Researcher: The site on this target is crowded with lysine and arginine, with a few small or greasy residues tucked between them. Long, charged, water-loving side chains are awkward to grip. A binder can offer acids to pair with the charge, or flat and greasy groups to lie along the carbon chains, and either way water must be stripped off. The target is a YlxR family protein from Candidatus Stercoripulliclostridium, possibly one domain of it, and the binder is an antibody Fv.

Target sequence: MYTPERMCAVCRKRLPKEKLLRIAVNSDGVRVDFSGKLQGRGAYLCKDSACIDKCIKKRMLERILKTEVPSQIYETLQSVRNGQEKAE

Starting heavy and light chains: VH: QVQLKESGPGLVAPSQSLSITCTVSGFSLTSYDVNWIRQPPGKGLEWLGMIFLAGSTDYNSALKSRLSITKDNSKSQVFLKMNSLQTDDTARYYCARDNDANNAPFGLAYWGQGTLVTVSA VL: DIQMTQTTSSLSASLGDRVTISCRASHDIYNSLNWYQQKPDGTLKLLIYYTDNLQSGVPSRFSGSGSGTDYSLTISNLEQEDVATYFCQQDWDFPETFGGGTKLEIK

Computed backbone of the complex, before any changes:
Amino acid sequence: MYTPERMCAVCRKRLPKEKLLRIAVNSDGVRVDFSGKLQGRGAYLCKDSACIDKCIKKRMLERILKTEVPSQIYETLQSVRNGQEKAE
Amino acid sequence: QVQLKESGPGLVAPSQSLSITCTVSGFSLTSYDVNWIRQPPGKGLEWLGMIFLAGSTDYNSALKSRLSITKDNSKSQVFLKMNSLQTDDTARYYCARDNDANNAPFGLAYWGQGTLVTVSA
Amino acid sequence: DIQMTQTTSSLSASLGDRVTISCRASHDIYNSLNWYQQKPDGTLKLLIYYTDNLQSGVPSRFSGSGSGTDYSLTISNLEQEDVATYFCQQDWDFPETFGGGTKLEIK
Repeated sequence: MYTPERMCAVCRKRLPKEKLLRIAVNSDGVRVDFSGKLQGRGAYLCKDSACIDKCIKKRMLERILKTEVPSQIYETLQSVRNGQEKAE
Repeated sequence: QVQLKESGPGLVAPSQSLSITCTVSGFSLTSYDVNWIRQPPGKGLEWLGMIFLAGSTDYNSALKSRLSITKDNSKSQVFLKMNSLQTDDTARYYCARDNDANNAPFGLAYWGQGTLVTVSA
Repeated sequence: DIQMTQTTSSLSASLGDRVTISCRASHDIYNSLNWYQQKPDGTLKLLIYYTDNLQSGVPSRFSGSGSGTDYSLTISNLEQEDVATYFCQQDWDFPETFGGGTKLEIK
């Protein structure tokens, strides 16, 4: 049995969704969805530092999600990116 | 229908300031980023900077000390100001909106016709 | 800054030809490469975004390819309306630099 795939909003690669970072928007606002279970529409990003770095520097989430995005969401992405550099 | 139109002074003396207005229609400035590009006569395109939908900016580092981009969302207007003009700032100045294809902002999908600014004594 | 180079500044071809315009980046741009057409009257139009995605309303005879630092635009079955200058542009990093352009003429 294969897992569902989603496309990274930055590099457009299709990956199993558990390998992607989800950002969700609903009536409670914008959140990084580590569980994969938050309600609302979402965008997906590779956990690759290049994709995360482009997303942050180009402020892509507002355009993709069509809503204002609090700066703390980008700070969370930076933390995920920093953790990726140490992962091995 | 998405449209952008630049309005500028035409002729400007050296050392003065340039002000250009980009008036947009068919979309909201709260939903899209707007970019500024110029093209000197007979030459290529130079990206000047942009204003994000939320209001922050980024500028071409070579010109950053002289550039200011602002906007008025309610008037559907984006403003470019450039200080200390010299004759090599003579160019056609364009505003452009980014793409929305496939929910991705890749490329400049809509361009104004551009406005010629001549810097001459 | 990422420098974009189009080594061919001018190109002459016949109707019906297949032409390829090259673009090279000074650094990896991770496929964040767009192509524009500028008609002789100065009008600009997005043709290809993110390496190989055809913009809506652009004829399918236009296509893009490449990766890393090397990208190309291909026009198959050249038509008179394709007389224009073609620019590549990266949007990976600021400033979002353009190539110098390639002017296409029909002989």

Modeller: Residues are counted straight along each chain, not in an antibody scheme. Every structure and every effect on binding here comes from a prediction model's scoring of the interface; nothing is measured. In the starting model, heavy-chain Asp98 and Asp100 pair with target Arg63, while light-chain Asp91, Asp93 and Glu96 face target Lys54, Lys57 and Lys58.

Researcher: Take heavy-chain tyrosine 32 to tryptophan, in CDR-H1, with alanine 101 to leucine, in CDR-H3. Tyr32 packs on target Arg63, and Ala101 has no steady contact. Does this pair make the binder–target association less stable?

Modeller: No, the association is predicted to become more stable, so both mutations enter the baseline. Trp32 and Leu101 now both lie against target Lys66. Heavy-chain Asp33 gains a salt bridge with Arg63, while Asp100 loses its own. Probably the larger nonpolar groups cover more of the lysine's carbon chain, though the step can't say which mutation matters more.

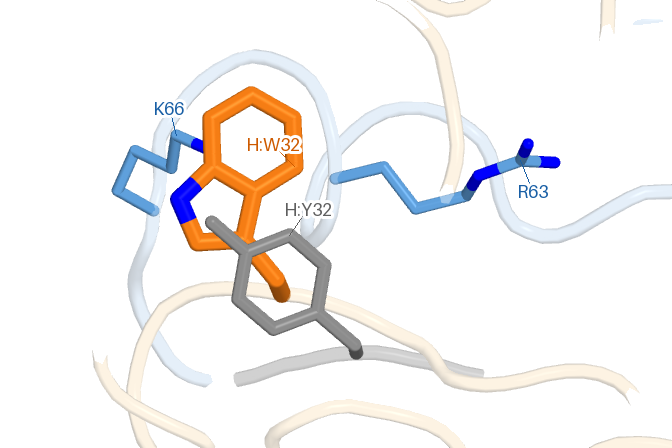
Heavy-chain tyrosine 32 to tryptophan near target Arg63 and Lys66, with the old side chain in gray, the new one in orange and the target's residues in blue. Only one of the repeated predictions is pictured each time, with dashes for its possible hydrogen bonds; the description keeps to bonds found in a majority of the models.

Researcher: Next, heavy-chain alanine 54 to glutamine in CDR-H2, and light-chain asparagine 53 to threonine in CDR-L2. Ala54 packs on target Glu68; Asn53 packs on and hydrogen-bonds to target Arg12. If we make both, do we lose affinity?

Modeller: Yes, predicted affinity falls, and the baseline stays put. Gln54 leaves Glu68 and only grazes Arg59, and neighbouring Leu53 loses Lys66 and Thr67. Light-chain Thr53 keeps both contacts with Arg12. That makes the bulkier, polar glutamine the likelier culprit, but the two mutations aren't separated.

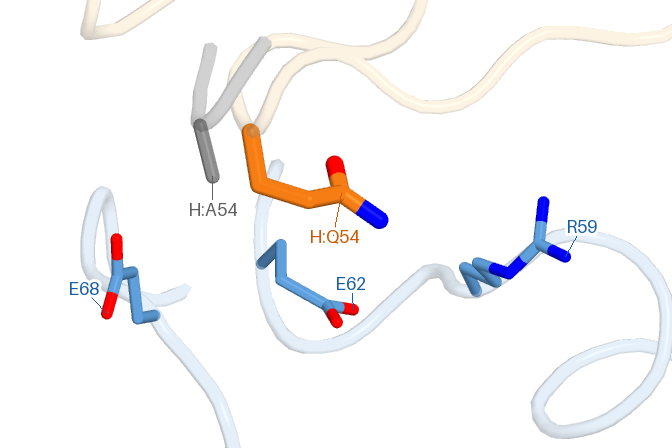
Heavy-chain alanine 54 to glutamine, beside target Arg59, Glu62 and Glu68.

Researcher: Now two light-chain mutations: serine 32 to lysine in CDR-L1 and tyrosine 50 to arginine in CDR-L2. Ser32 hydrogen-bonds to target Lys54, and Tyr50 packs on Cys11 and Arg12. Say what they do to the interaction with the target.

Modeller: They are predicted to loosen it, by a wide margin, and neither is kept. The model can't place this variant with confidence, so there are no new contacts to interpret. The likely reason is charge: two more positive groups face a surface that is already positive.

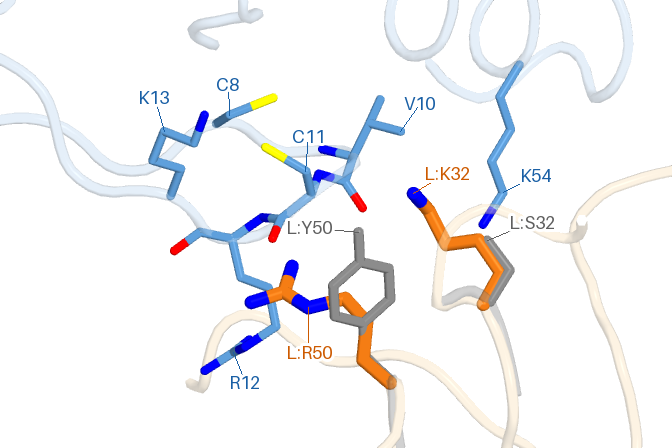
Light-chain serine 32 to lysine and tyrosine 50 to arginine, laid onto the earlier design's pose near target Cys11, Arg12 and Lys54.

Researcher: Staying on the light chain, consider serine 32 to threonine with asparagine 53 to tyrosine. Again Ser32 hydrogen-bonds to Lys54, and Asn53 both hydrogen-bonds to and packs on Arg12. How does the pair change affinity for the target?

Modeller: It probably lowers it, and the predicted drop is large; the baseline is unchanged. Thr32 merely brushes Lys54. Tyr53 still packs on Arg12 but without the hydrogen bond. Tyr50 gains a hydrogen bond to the backbone of Cys11, which evidently doesn't compensate. Losing two polar links to basic side chains fits the direction, though perhaps not the full size, of the drop.

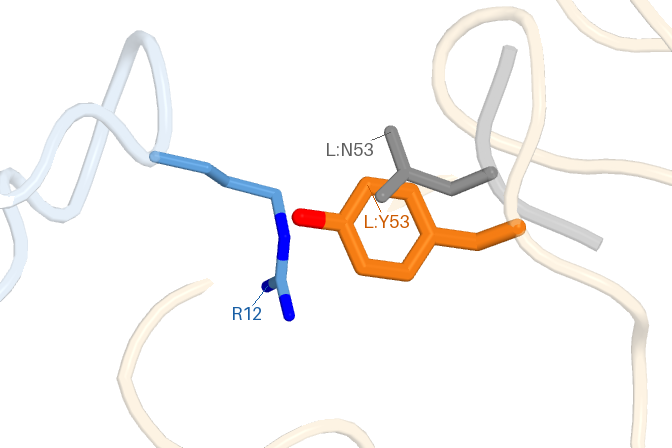
Light-chain asparagine 53 to tyrosine, next to target Arg12.

Researcher: Back to the heavy chain: serine 31 to arginine in CDR-H1, and proline 105 to threonine in CDR-H3. Both old residues use their backbones, Ser31 to hydrogen-bond to target Lys66 and Pro105 to hydrogen-bond to Arg63. Does this make the association less stable?

Modeller: Yes, it is predicted to become less stable, and neither mutation is adopted. Arg31 packs on Lys66 and Thr105 on Arg63, but both backbone hydrogen bonds disappear. Setting an arginine beside a lysine puts like charges together, which may be part of the cost. The share due to Thr105 is unknown.

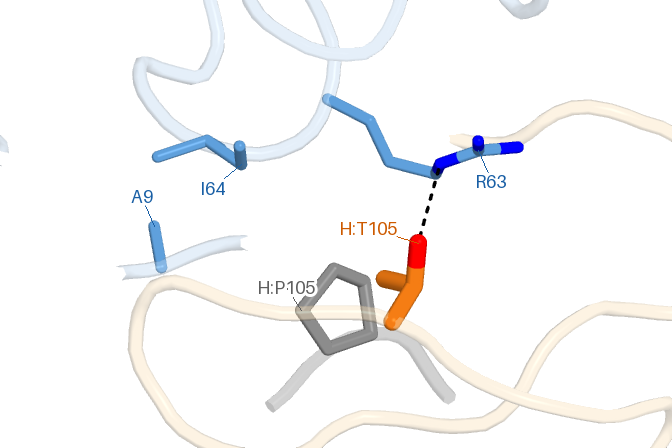
Heavy-chain proline 105 to threonine, near target Ala9, Arg63 and Ile64.

Researcher: Try heavy-chain aspartate 58 to glutamate in CDR-H2, plus light-chain tyrosine 50 to leucine. Asp58 has no steady contact, and Tyr50 packs on target Cys11 and Arg12. Do we lose affinity?

Modeller: No, we are predicted to gain it, and both mutations join the baseline. Glu58 now grazes Arg59, while Leu50 keeps Arg12 and lets go of Cys11. Those contacts don't really account for the gain. One possibility is that the longer acid brings its negative charge closer to Arg59.

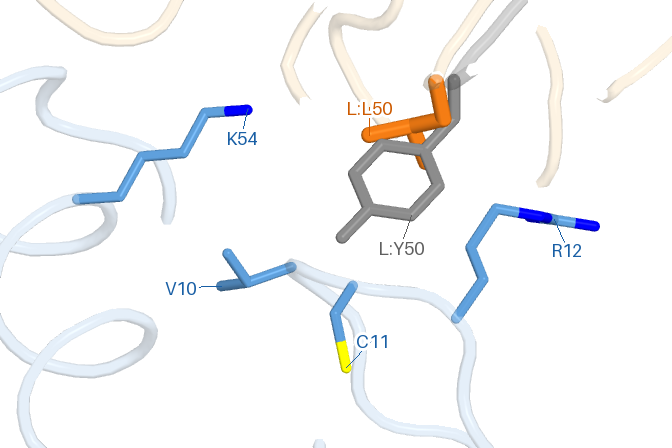
Light-chain tyrosine 50 to leucine, around target Cys11 and Arg12.

Researcher: Then two methionines in CDR-H3: heavy-chain alanine 104 to methionine and phenylalanine 106 to methionine. Ala104 only grazes target Ala9 and Arg63; Phe106 packs on Val10 and Arg12. What do they do to the interaction?

Modeller: Nothing notable; the interaction is predicted to hold, and the baseline stays as it is. Met104 packs on Met7 and Ala9, and Met106 keeps both of the phenylalanine's contacts. Methionine is long and nonpolar, so it can plausibly stand in for the ring. The extra contact at 104 brings no visible benefit.

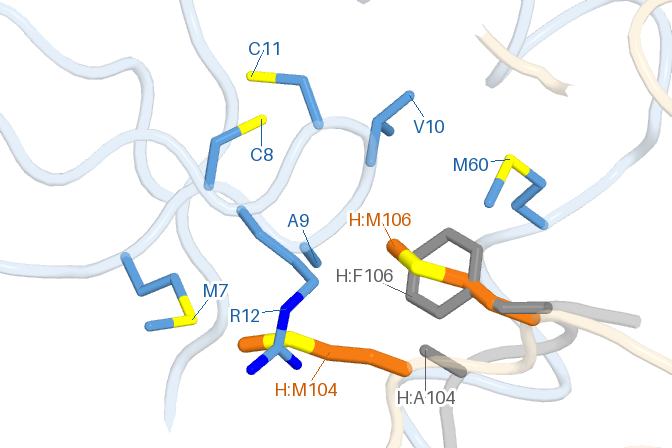
Heavy-chain alanine 104 to methionine and phenylalanine 106 to methionine, near target Met7, Ala9, Val10 and Arg12.

Researcher: What about heavy-chain phenylalanine 52 to proline, in CDR-H2, with phenylalanine 106 to leucine? Phe52 packs on target Arg59, and Phe106 on Val10 and Arg12. How does affinity change?

Modeller: The prediction leaves it roughly unchanged, and neither mutation is carried forward. Pro52 has no steady contact, and Leu106 holds Arg12 but not Val10. Light-chain Leu50 picks up Cys11. Greasy contact at 106 seems to survive without an aromatic ring, and the loss at 52 is either cheap or offset elsewhere.

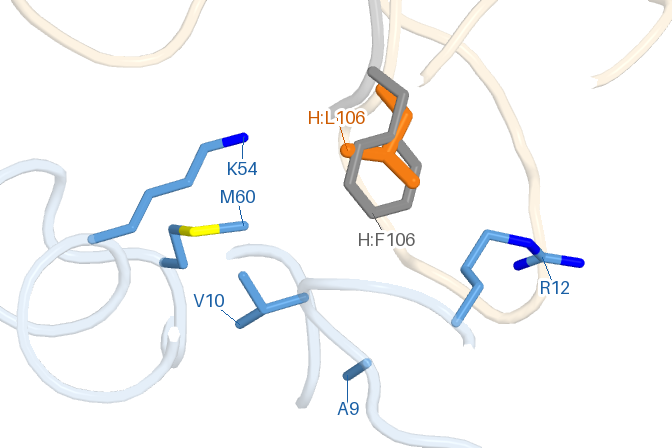
Heavy-chain phenylalanine 106 to leucine, near target Val10, Arg12 and Met60.

Researcher: Consider putting back two tyrosines: heavy-chain tryptophan 32 to tyrosine and light-chain leucine 50 to tyrosine. In the baseline, Trp32 packs on target Arg63 and Leu50 on Arg12. Is the association less stable?

Modeller: Yes, the model expects it to be less stable, so Trp32 and Leu50 stay. Tyr32 only brushes Lys66, whereas Tyr50 packs on both Cys11 and Arg12. The weaker cover from the smaller ring at 32 is a reasonable suspect. Still, this step reverses both positions at once, so it supports them only as a pair.

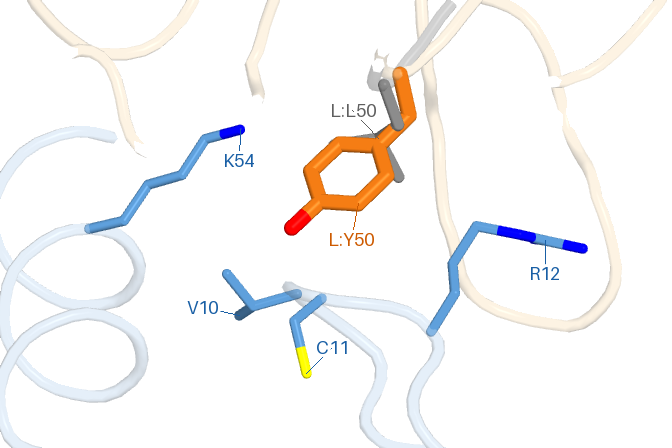
Light-chain leucine 50 to tyrosine, around target Cys11 and Arg12.

Researcher: Heavy-chain threonine 57 to glutamate, in CDR-H2, and leucine 101 to tyrosine come next. Thr57 grazes target Arg59, and Leu101 grazes Arg12. Do we lose affinity?

Modeller: No, predicted affinity is kept, without an improvement to carry forward. Glu57 still only grazes Arg59, so its charge finds no firm partner. Tyr101 both packs on and hydrogen-bonds to Arg12. Perhaps the price of stripping water from those polar groups cancels what the new bond returns.

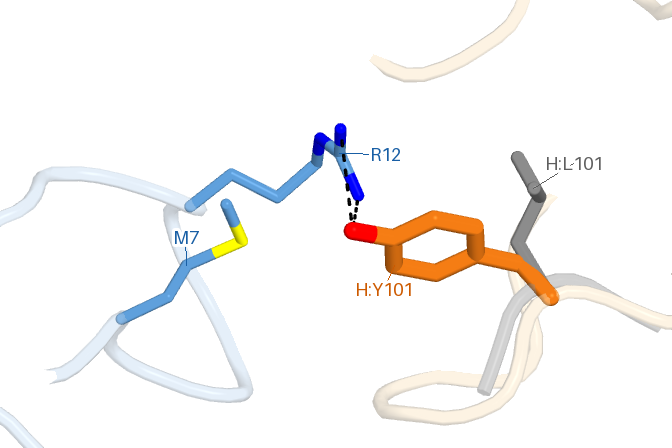
Heavy-chain leucine 101 to tyrosine, near target Met7 and Arg12.

Researcher: Now heavy-chain aspartate 33 to phenylalanine in CDR-H1, with proline 105 to leucine. Asp33 packs on target Arg63; Pro105 packs on Met60 and Arg63. Say what this does to the interaction.

Modeller: Little, by the prediction: the interaction holds and the baseline stands. Phe33 packs on Glu62 and Arg63. Leu105 keeps Arg63 but loses Met60, and light-chain Asp93 loses Lys57. An aromatic ring can lie against arginine much as an acid can attract it, which may be why the exchange at 33 is tolerated.

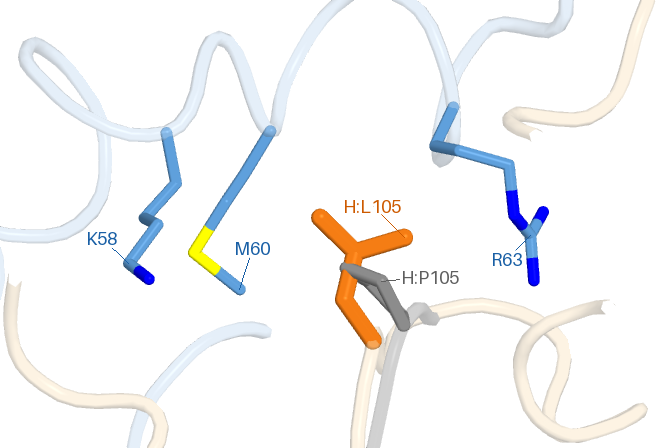
Heavy-chain proline 105 to leucine, near target Lys58, Met60 and Arg63.

Researcher: Take heavy-chain serine 31 to glutamine and asparagine 103 to phenylalanine, the latter in CDR-H3. The backbone of Ser31 hydrogen-bonds to target Lys66, and Asn103 packs on Ile64. How does affinity change?

Modeller: It probably doesn't, according to the model, and neither mutation is taken up. Gln31 only grazes Lys66, and Phe103 packs on Ile64 just as the asparagine does. A greasy ring beside isoleucine sounds favourable, but it adds no new partner here, which may be why nothing is gained.

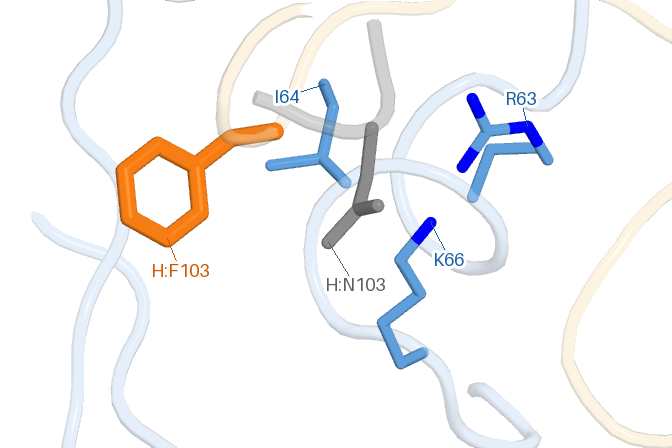
Heavy-chain asparagine 103 to phenylalanine, near target Arg63, Ile64 and Lys66.

Researcher: On to CDR-L3: light-chain aspartate 91 to glutamate and phenylalanine 94 to aspartate. Asp91 forms a salt bridge with target Lys54 and a backbone hydrogen bond to Lys58, and Phe94 packs on Lys58. Is the association less stable?

Modeller: Yes, much less stable by prediction, and the baseline keeps Asp91 and Phe94. No trustworthy placement comes out, so the new contacts can't be read. Negative charge is preserved at 91 and added at 94, so acidity alone evidently isn't enough. Loss of the ring's packing on Lys58, the longer acid at 91, or both could be responsible.

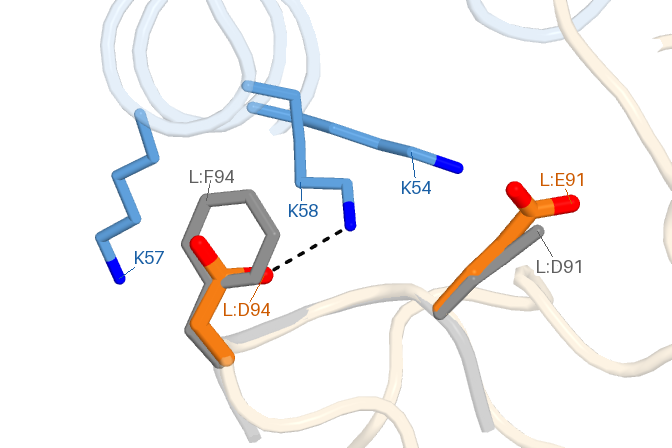
Light-chain aspartate 91 to glutamate and phenylalanine 94 to aspartate, facing target Lys54, Lys57 and Lys58.

Researcher: Pair heavy-chain alanine 104 to serine with light-chain aspartate 93 to isoleucine. Ala104 grazes target Ala9 and Arg63, and Asp93 packs on Lys57. Do we lose affinity?

Modeller: No, the model has affinity holding steady, and the baseline doesn't move. Ser104 grazes Ala9 and Arg12. Ile93 grazes Lys57 and Lys58, while light-chain Trp92 loses Lys57. Asp93 has no salt bridge in this baseline, so its charge may contribute little.

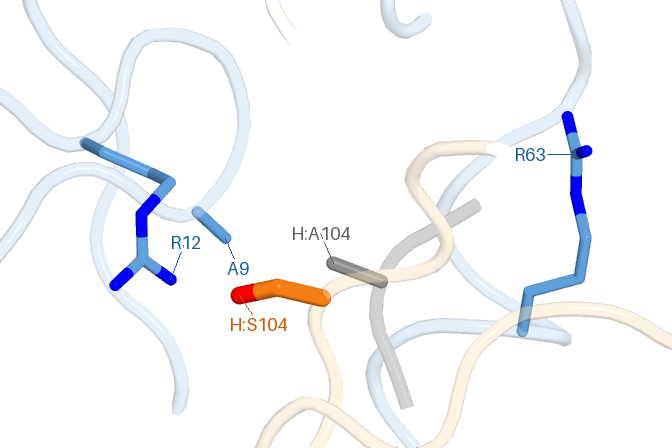
Heavy-chain alanine 104 to serine, near target Ala9, Arg12 and Arg63.

Researcher: Heavy-chain serine 31 to aspartate, with alanine 104 to glutamine? Ser31 still has its backbone hydrogen bond to Lys66, and Ala104 its light touch on Ala9 and Arg63. What happens to the interaction?

Modeller: Nothing of note is predicted, and both mutations are left out. Asp31 keeps the backbone hydrogen bond, but its acidic side chain forms no salt bridge with Lys66. Gln104 packs on Ala9 and hydrogen-bonds to Arg12. As with Tyr101, a new polar link to Arg12 may be paid for in lost water.

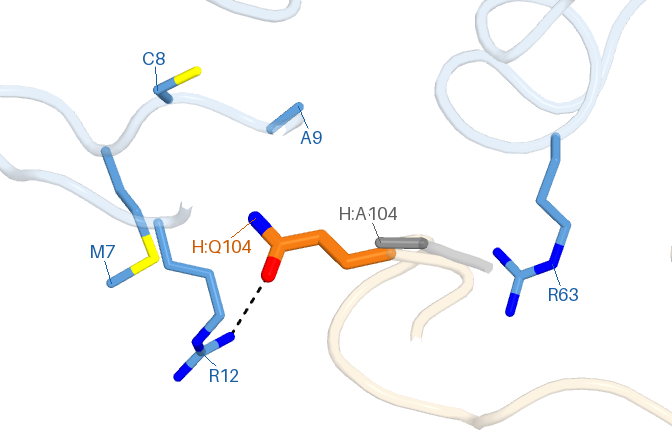
Heavy-chain alanine 104 to glutamine, near target Ala9, Arg12 and Arg63.

Researcher: Now heavy-chain alanine 104 to histidine and light-chain glutamate 96 to aspartate, in CDR-L3. Ala104 grazes Ala9 and Arg63, and Glu96 forms a salt bridge with target Lys58. How does affinity change?

Modeller: It probably rises, on the model's estimate, and both mutations enter the baseline. His104 grazes Ala9 and Arg12, and Asp96 keeps the salt bridge with Lys58. Heavy-chain Pro105 also reaches Ile64, and light-chain Leu50 reaches Cys11. These shifts are modest and don't clearly explain the gain, nor can it be assigned to either mutation.

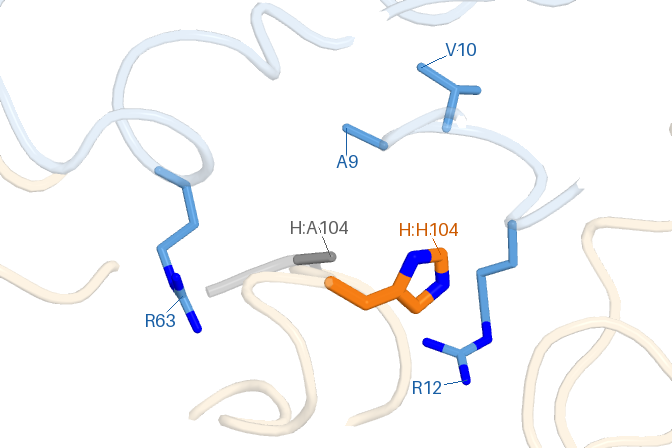
Heavy-chain alanine 104 to histidine, near target Ala9, Arg12 and Arg63.

Researcher: Consider heavy-chain serine 31 to threonine and light-chain tyrosine 49 to phenylalanine, a framework position. Ser31 now grazes target Arg63 and Lys66, and Tyr49 packs on Arg12. Is the association less stable?

Modeller: No, predicted stability is about the same, and neither mutation is kept. Thr31 grazes Lys66, and Phe49 packs on Arg12 as before. The two rings differ only by a hydroxyl, which seems to matter little here.

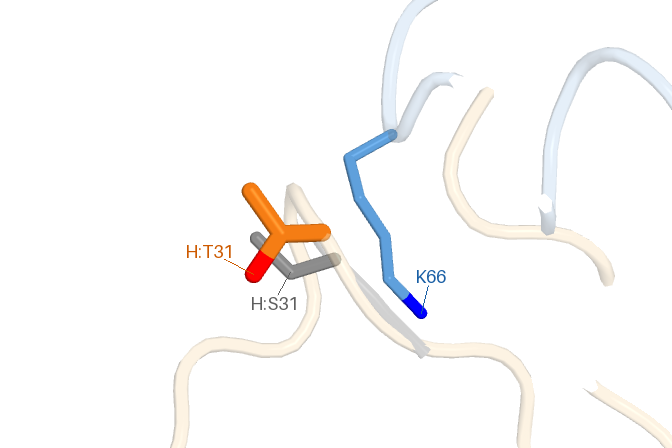
Heavy-chain serine 31 to threonine, near target Lys66.

Researcher: Where does that leave the best design?

Modeller: It is the baseline after the histidine 104 step. It carries heavy-chain Trp32, Glu58, Leu101 and His104, and light-chain Leu50 and Asp96. It is predicted to bind far better than the start, with a confidently modelled interface, but whether it binds at all is unknown.

Final heavy and light chains: VH: QVQLKESGPGLVAPSQSLSITCTVSGFSLTSWDVNWIRQPPGKGLEWLGMIFLAGSTEYNSALKSRLSITKDNSKSQVFLKMNSLQTDDTARYYCARDNDLNNHPFGLAYWGQGTLVTVSA VL: DIQMTQTTSSLSASLGDRVTISCRASHDIYNSLNWYQQKPDGTLKLLIYLTDNLQSGVPSRFSGSGSGTDYSLTISNLEQEDVATYFCQQDWDFPDTFGGGTKLEIK

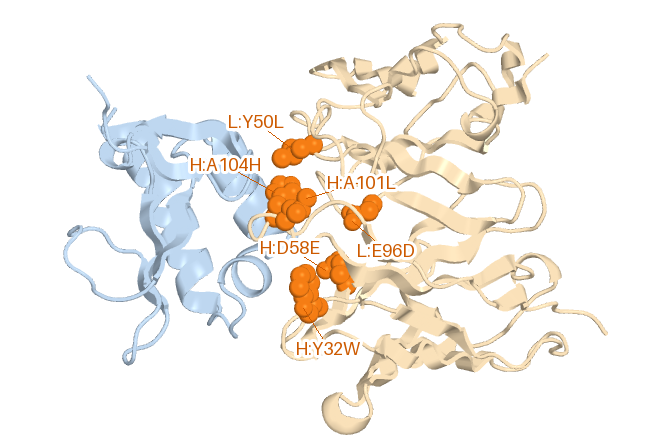
The whole final complex, with the target in pale blue, the binder in pale orange and the side chains that differ from the start as orange spheres.

Researcher: So what does this target want from a binder?

Modeller: On the light chain, the predictions favor well-placed acids and a ring against the lysines. Asp91 pairs with Lys54, Asp96 with Lys58, and Phe94 packs on Lys58. Changing 91 and 94 together is predicted to be very costly. Ser32 and Asn53 supply small polar links to Lys54 and Arg12. Threonine at 53 keeps its contacts, but both steps that alter 32 score far worse, each alongside a second mutation. Position 50 suits a nonpolar leucine better than arginine or, less certainly, tyrosine.

Researcher: And on the heavy chain?

Modeller: Arg63 is the centre. Trp32 and Pro105 pack on it, Asp98 forms a salt bridge with it, and the backbone of Asn99 hydrogen-bonds to it. A broad aromatic is favored at 32, a small residue probably at 54, and an acid at 58, where Glu58 ends up in a salt bridge with Arg59. At 105, leucine is tolerated, while threonine appears only in a step that scores worse. Positions 31, 52, 103, 104 and 106 accept several side chains with little predicted change, though arginine at 31 is a doubtful choice.

Researcher: What should be avoided?

Modeller: Above all, the predictions disfavor extra lysine or arginine facing this basic surface. They also warn against giving up the light chain's short polar links, or assuming that any acid or any added hydrogen bond will help. Placement seems to count as much as charge.